# Designing a minibinder for a bacterial DUF5615 protein

A tyrosine stands in a loop just before the last strand of the target, a bacterial DUF5615 domain-containing protein. Its ring offers a surface for nonpolar side chains, and its hydroxyl can form hydrogen bonds.

Target sequence: MSIKFLLDENIPYALIDLLESRGFTVMHLKRIGKGGIRNGEVYEFAEKNKMWIITRDADFQNIKKFNTYNVAGIILIKLTLTKTDYLLKSLKRFLDKYNDKLSEKRLIIVEDYVVRVY

Starting minibinder, 73 residues: QQQNSGKYYVIVLLPPGPLTKGEKKRIIRQLLRVLKEENPEEAEELEKEFEKAQDDDDFDDLLELLRRRLRRQ

The predicted pose of the binder on its target:
Amino acid sequence: MSIKFLLDENIPYALIDLLESRGFTVMHLKRIGKGGIRNGEVYEFAEKNKMWIITRDADFQNIKKFNTYNVAGIILIKLTLTKTDYLLKSLKRFLDKYNDKLSEKRLIIVEDYVVRVY
Amino acid sequence: QQQNSGKYYVIVLLPPGPLTKGEKKRIIRQLLRVLKEENPEEAEELEKEFEKAQDDDDFDDLLELLRRRLRRQ
Repeated sequence: MSIKFLLDENIPYALIDLLESRGFTVMHLKRIGKGGIRNGEVYEFAEKNKMWIITRDADFQNIKKFNTYNVAGIILIKLTLTKTDYLLKSLKRFLDKYNDKLSEKRLIIVEDYVVRVY
Repeated sequence: QQQNSGKYYVIVLLPPGPLTKGEKKRIIRQLLRVLKEENPEEAEELEKEFEKAQDDDDFDDLLELLRRRLRRQ
């Protein structure tokens, strides 16, 4: 089953290419004309389409909200550097070794040298 | 209202290839900050070990100890 990602508007477009090259289906909020929608609407869209949300917005680390919506999962980016290549390298390392963590509903927080999985 | 009351575990993701002594120290400091959030007393004990550490072998030992400790959550 192909995993589907919904990228929040502030996630670099280059991540689309990385994820698609790995066989994933990817939507980016800005490209589908939904930039600036409220976080509840992002949750609802991801729930309807059974998608993993990728975001930098700390609101998405709220475990009560996470448990309320039946989304496929959440990856929250909390890297100290905002450069696109740093994000790509960090997420690539995670996906290369821990792709199996995407098979269950998880809240995943990606930091510089650690990943937290709820 | 934001809560992280759920149970979680930590994966340590290190850069590939050989690490310099400075990189080892930076990573150890980061792992100690993570441990301190969950177990401040254990983190303080290992911070003392970090202060004693002097060469690459000391840093390698502490890095591996922290990697194993954080995986066991």

That tyrosine is target Y113. In the starting model, binder residues 9 to 13 run alongside the target, forming backbone hydrogen bonds with its V117, V115 and Y113. The binder's first helix lies against target Y113, V114 and R116.

All structures and outcomes here come from computation, and none from measurements of binding. Each round makes one or more replacements in the running best, initially the starting design, and is judged against it.

## Round 1

Q: What does Y8L+Y9E do where the binder's opening loop enters its first strand?

A: Predicted affinity is essentially unchanged, and the starting design stays. L8 still rests against target R116 and Y118 but cannot make tyrosine's hydrogen bond to R116. E9 keeps the backbone pairing with target V117 and forms a salt bridge with K101, which may compensate for the lost ring contacts and hydrogen bonds.

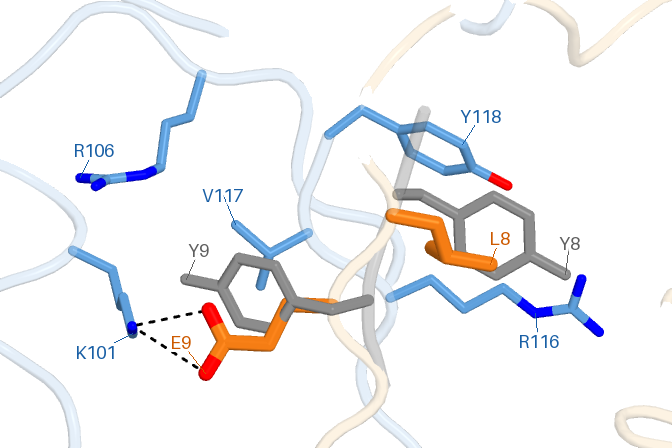
Y8L+Y9E, with old side chains in gray, new ones in orange, and target K101, R106, R116, V117 and Y118 in blue. Dashes in these pictures mark polar contacts in a single prediction; a bond that most other predictions lack is treated as absent in the text.

## Round 2

Q: How does Q2M+P15E, a pair of loop replacements, fare?

A: It underperforms in silico and is dropped. Binder Q2 only grazes target Q61, whereas P15 leans on Y113; with both replaced, the binder cannot be placed reliably. Losing a rigid proline beside the paired backbone is a plausible cause, though neither replacement is tested alone.

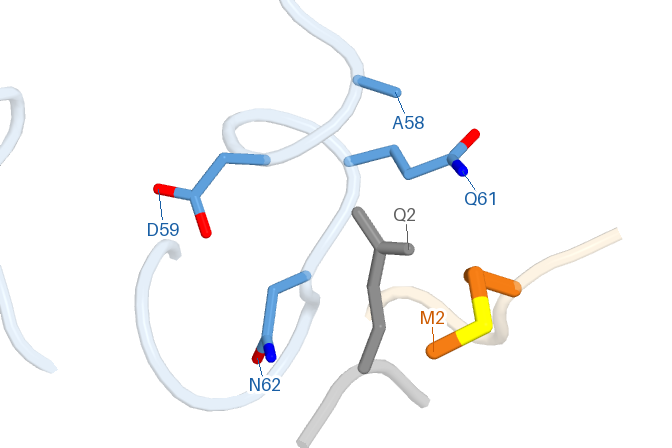
Q2M, with the variant overlaid on the earlier design's pose, near target A58, D59, Q61 and N62.

## Round 3

Q: What follows from L65R in the binder's third helix?

A: It is predicted to improve binding and joins the running best. Neither the leucine nor the charged arginine makes a lasting contact with the target, so the interface does not explain the gain.

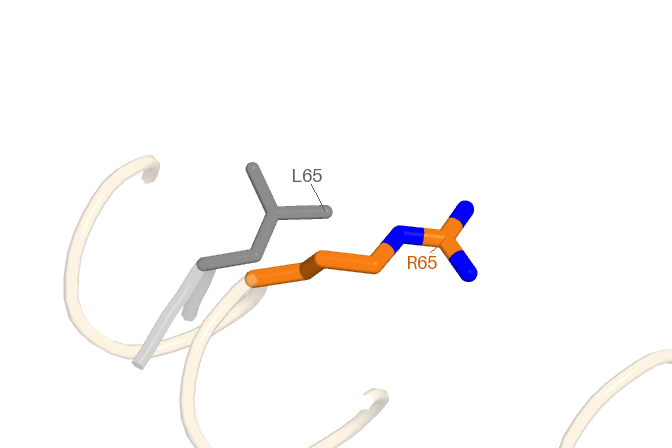
L65R, with no target residue near enough to draw.

## Round 4

Q: How does R26F in the first helix affect the complex?

A: It is predicted to destabilize the complex greatly, so R26 stays. The arginine just brushes target Y113, while phenylalanine settles against it. Binder V34 gains contact with target V114, but binder Q30 loses both its own contact there and its hydrogen bond to target E111. The new ring may shift the helix at its neighbours' expense.

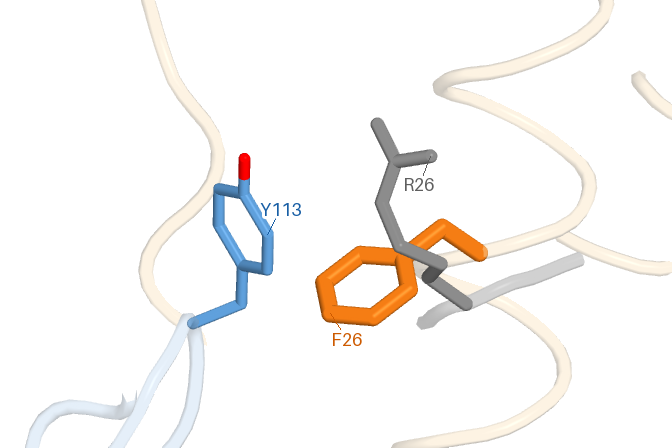
R26F beside target Y113.

## Round 5

Q: What happens with V34Y, farther along that helix?

A: Predicted affinity decreases sharply, and V34 is retained. In the running best, this valine touches target R116. Tyrosine reaches V114 as well and hydrogen-bonds to E111, while binder E23 meets target Y113. These added contacts do not account for the loss; perhaps the large ring keeps the helix from seating comfortably.

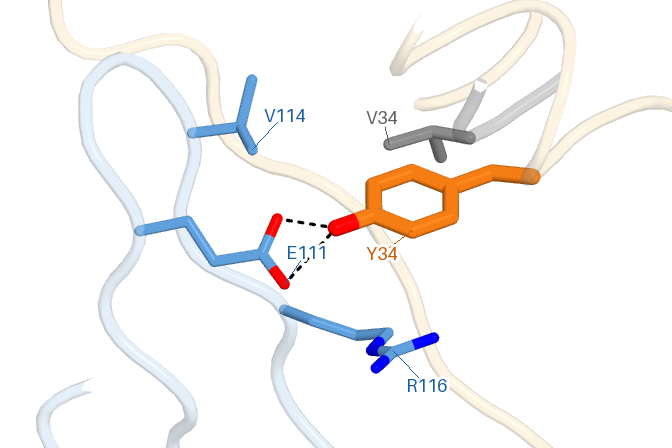
V34Y with target E111, V114 and R116.

## Round 6

Q: How does I11K+V34G, spanning the first strand and first helix, compare?

A: It is strongly disfavored by the calculation and discarded. Binder I11 normally lies against target Y98 and pairs with the backbone of V115, while V34 touches target R116. The variant has no dependable binding position. Lysine puts a charge at a largely nonpolar contact, and glycine removes a side chain and tends to weaken helices, so either could be responsible.

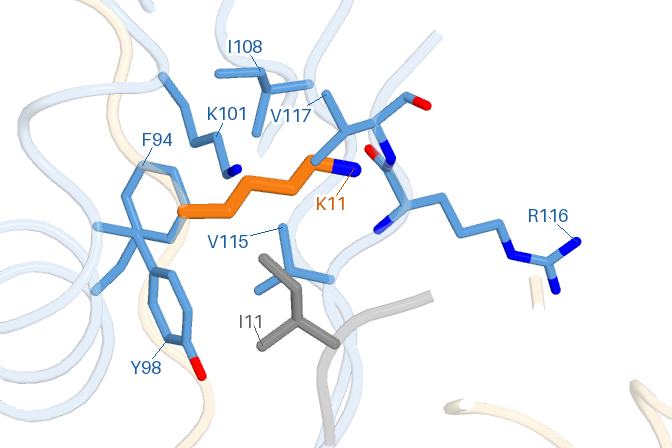
I11K, with the variant overlaid on the earlier design's pose, among target F94, Y98, K101, I108 and V115 to V117.

## Round 7

Q: What is the effect of Q30H+L31F in the first helix?

A: The pair is predicted to impair binding and is left behind. H30 preserves glutamine's hydrogen bond to target E111 and contact with V114, while also meeting Y113 and bonding to the D112 backbone. F31 sits more firmly against target V114 than leucine does, and binder L14 gains contact with Y113. The richer interface leaves the decline unexplained.

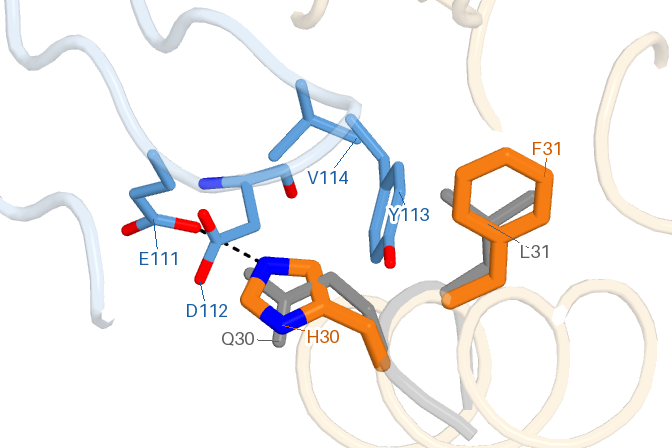
Q30H+L31F with target E111, D112, Y113 and V114.

## Round 8

Q: What does G6P+Q30Y do in the opening loop and first helix?

A: It outperforms the running best in silico, and both replacements are carried forward. G6 has no settled partner, whereas P6 nestles against target I63 and Y118 and may stiffen the loop. Y30 keeps the hydrogen bond to target E111 and lies against D112 and Y113 instead of V114. Binder R26 gains a hydrogen bond to Y113, while V34 parts from target R116. Either replacement, or both, could supply the benefit.

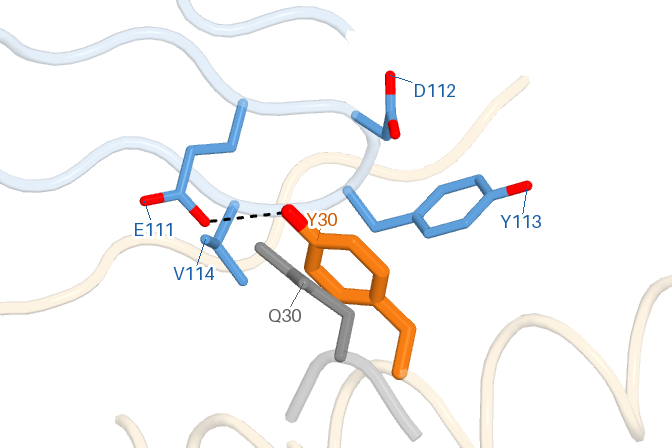
Q30Y with target E111, D112, Y113 and V114.

## Round 9

Q: How does L13G+P15Q fare in the loop after the first strand?

A: Predicted affinity decreases steeply, and neither is kept. Binder L13 fits against target R93, F94 and V115 and pairs with the backbone of Y113, on which P15 rests. The variant's placement is uncertain. It probably suffers from losing nonpolar surface and loop rigidity together, although the two replacements cannot be separated.

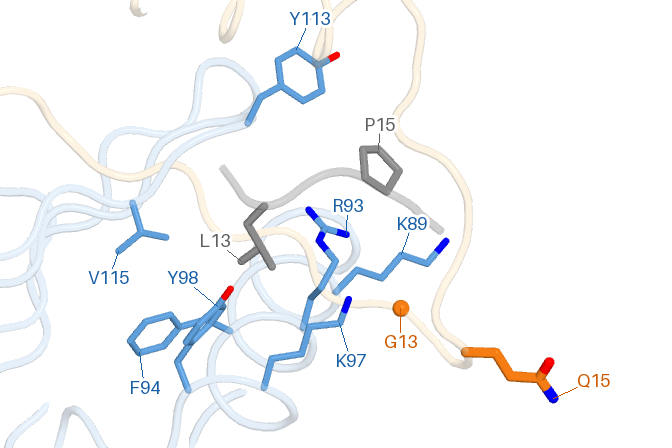
L13G+P15Q, with the variant overlaid on the earlier design's pose, near target K89, R93, F94, K97, Y98, Y113 and V115.

## Round 10

Q: What comes of L14I in the same loop?

A: The calculation finds little difference, so L14 remains. Leucine lies against target Y113, whereas its isomer only skims R93 and Y113, and binder R26 loses its hydrogen bond to Y113. Neither interaction appears essential.

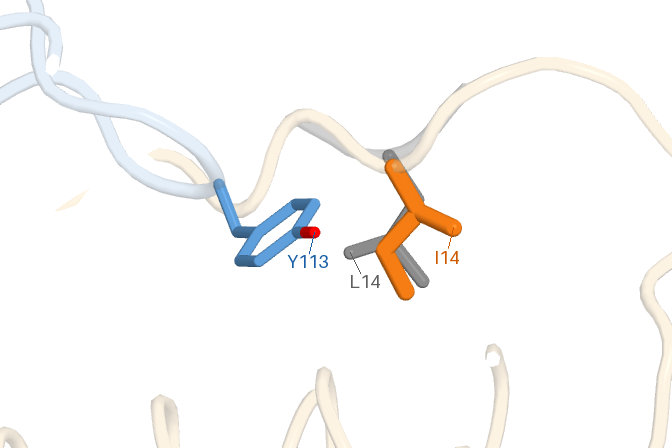
L14I beside target Y113.

## Round 11

Q: How does the complex respond to L31W+E37N in the first helix?

A: It is predicted to be greatly destabilized, and the pair is rejected. Where L31 hardly reaches the target, W31 presses against Y113 and hydrogen-bonds to its backbone. Binder I11 and L14 gain contacts with target V117 and R93, respectively. However, neutral N37 loses the salt bridge to target R116, and binder R26 and Y30 lose their respective links to Y113 and D112. The missing charge, the added bulk or both may be at fault.

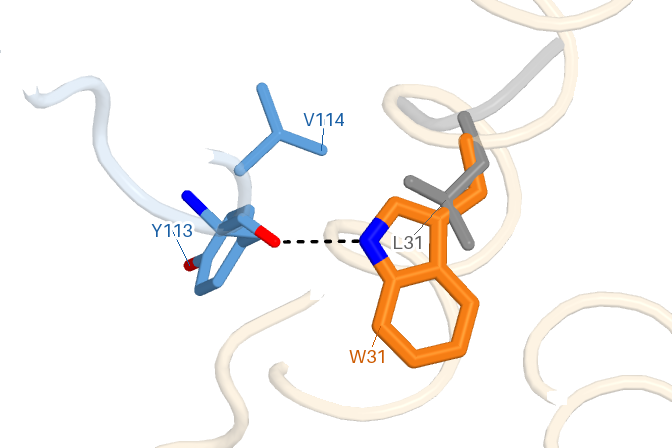
L31W with target Y113 and V114.

## Round 12

Q: What does Y8V+L13W do at either end of the first strand?

A: It underperforms in silico and is set aside. V8 keeps contact with target Y118 but gives up R116. W13 retains leucine's partners, extends to target S90, V110 and V114, and hydrogen-bonds to the backbones of E111 and D112. Meanwhile, binder P6 leaves target I63, and R26 loses its bond to target Y113. Tryptophan's reach may come with strain, though V8 could also contribute.

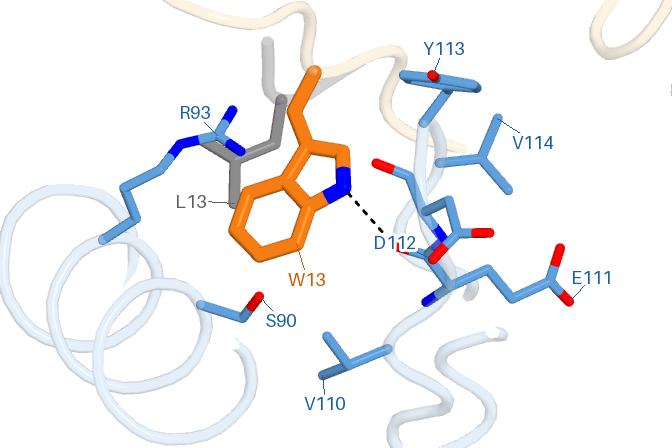
L13W among target S90, R93 and V110 to V114.

## Round 13

Q: What happens with K7N in the opening loop?

A: Predicted binding holds about level, and K7 stays. Lysine lightly touches target V117 and Y118, and asparagine only Y118. Binder P6 loses contact with target I63, and R26 its bond to target Y113, at no evident cost.

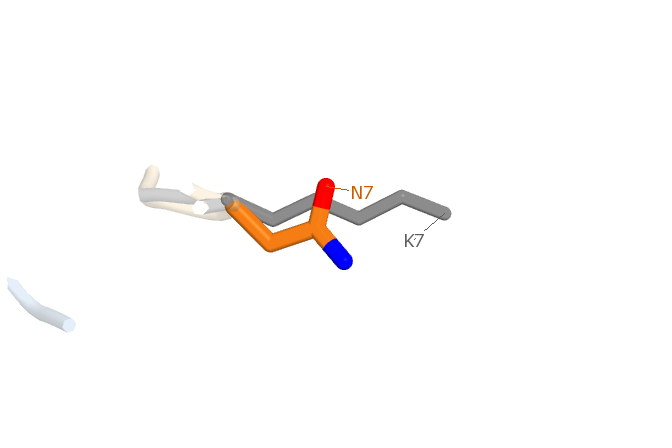
K7N, with no target residue close enough to show.

## Round 14

Q: How does K7V+L13Y, in the loops flanking the first strand, compare?

A: It is predicted to impair binding severely and is not adopted. V7 is as peripheral as lysine. Y13 keeps leucine's contacts and adds a hydrogen bond to the backbone of target F94, but binder R26 loses its bond to Y113 and Y30 slips off target D112. Since position 7 tolerates asparagine, suspicion falls on the larger, more polar ring at 13, although V7 is not tested alone.

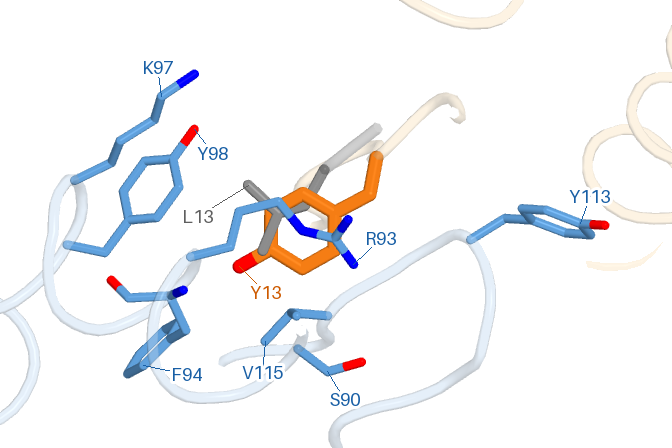
L13Y with target S90, R93, F94, K97, Y98, Y113 and V115.

## Round 15

Q: What is the effect of I11L+E38L in the first strand and first helix?

A: Predicted affinity increases, and both enter the running best. L11 keeps isoleucine's contact with target Y98 and backbone pairing with V115, and also reaches K101 and V117. The backbone of binder V12 gains a hydrogen bond to target Y98. Position 38 has no consistent partner before or after. Leucine, branching farther from the backbone, may fit this surface better, but an indirect contribution from L38 remains possible.

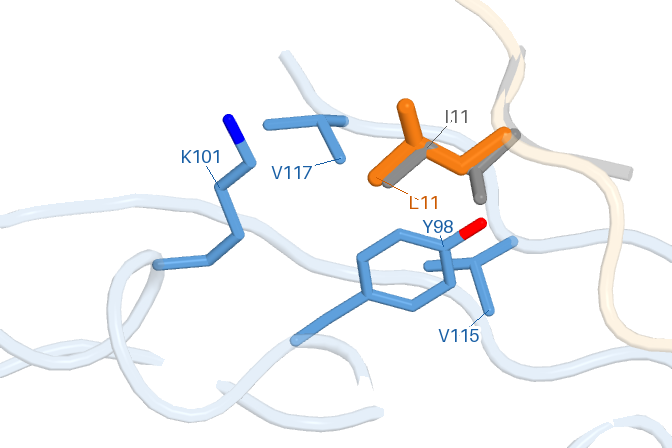
I11L with target Y98, K101, V115 and V117.

## Round 16

Q: What follows from K7N+R26E in the opening loop and first helix?

A: The variant roughly ties in silico, leaving the running best in place. N7 stays at the fringe of target V117 and Y118. E26 rests against target Y113 and hydrogen-bonds to it, where arginine now makes only glancing contact. Binder P6 disengages from target I63 and Y118. The gain and loss may cancel, or both may be minor.

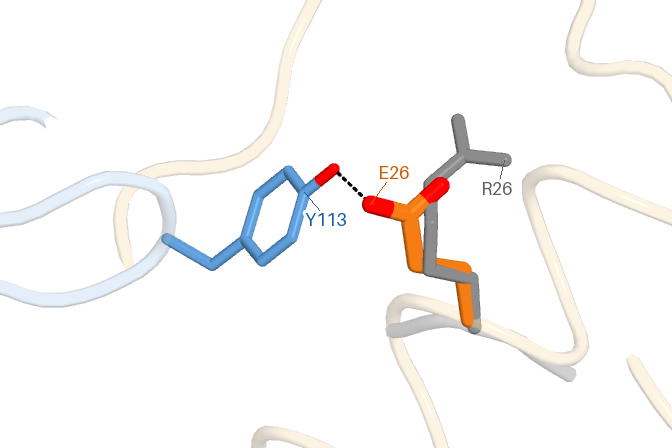
R26E beside target Y113.

## Round 17

Q: How does D61A fare in the binder's third helix?

A: Predicted affinity is about the same, and D61 is kept. Neither aspartate nor alanine engages the target steadily, consistent with this charge mattering little to the interface.

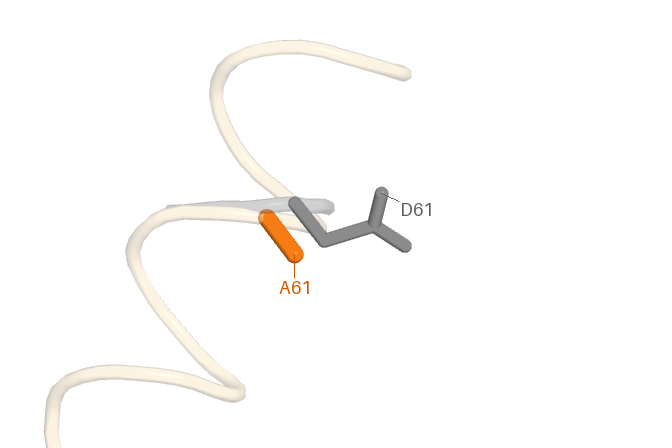
D61A, with no target residue within drawing range.

## Round 18

Q: What does L14I+Y30H do in the loop after the strand and in the first helix?

A: It is disfavored by the calculation and dropped. Position 14 only skims target R93 and Y113 with either side chain. H30 still meets Y113 but loses the hydrogen bond to target E111 and the contacts with D112 and V114. New contacts from binder L11 to target V115 and from P15 to target R93 do not compensate. Because L14I alone makes little difference in round 10, the shorter histidine is the likelier cause.

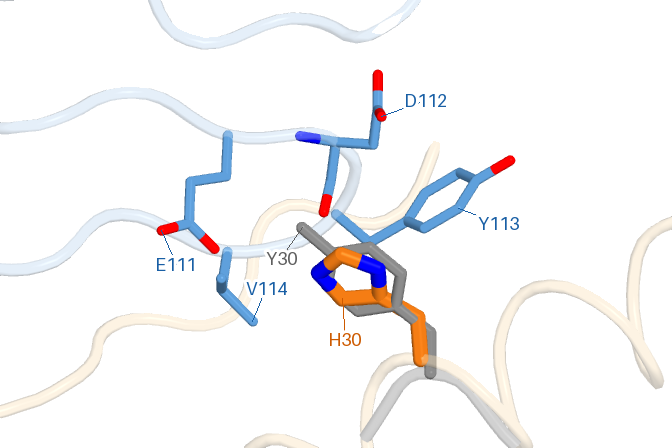
Y30H with target E111, D112, Y113 and V114.

## Round 19

Q: What comes of L11I+Y30F in the first strand and first helix?

A: The pair is predicted to destabilize the complex, so L11 and Y30 stay. I11 loses contact with target K101 and V117, and binder V12 loses its backbone bond to Y98. F30 still lies against target Y113 and V114, but it leaves D112 and has no hydroxyl to bond with E111. Both sites lose interactions, so neither can be singled out.

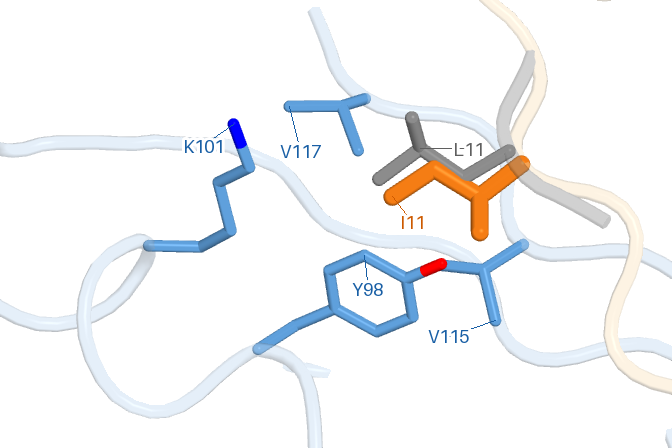
L11I with target Y98, K101, V115 and V117.

## The resulting design

The overall best carries G6P+I11L+Q30Y+E38L+L65R. It outperforms the starting design in silico by a wide margin, and its interface is modelled with confidence.

Final sequence: QQQNSPKYYVLVLLPPGPLTKGEKKRIIRYLLRVLKELNPEEAEELEKEFEKAQDDDDFDDLLERLRRRLRRQ

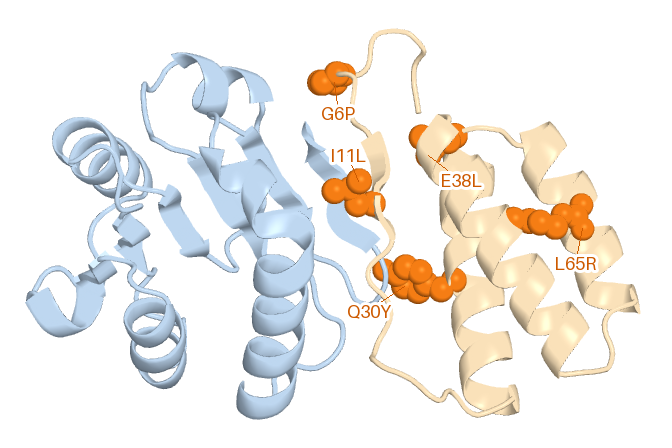
The whole final complex, with the target pale blue, the binder pale orange, and side chains that differ from the start as orange spheres.

## What this target wants from a binder

The predictions favor backbone pairing from binder positions 9, 11 and 13 to target V117, V115 and Y113, supported by medium-sized nonpolar side chains. Leucine suits position 11, against target Y98, K101 and V117, and position 13, against R93, F94 and V115. The favored design has prolines at 6, on target I63 and Y118, and at 15, on Y113. Tyrosines at 8 and 9 bond to target R116 and K101, though leucine and glutamate together do about as well.

On the first helix, the calculations favor tyrosine at 30, which combines a ring against target Y113 with a hydroxyl for E111. They also support keeping a compact valine at 34, near target V114, and glutamate at 37, opposite R116. Arginine at 65 is favored for reasons the contacts do not reveal.

The clearest things to avoid in these predictions are phenylalanine at 26 and tyrosine at 34, each tested alone. Paired replacements also argue, less directly, against aromatic rings at 13 or 31, glycine at 13 or 34, lysine at 11, and the loss of P15. Around target Y113, a larger side chain often adds contacts while lowering predicted affinity, so fit appears to matter more than reach.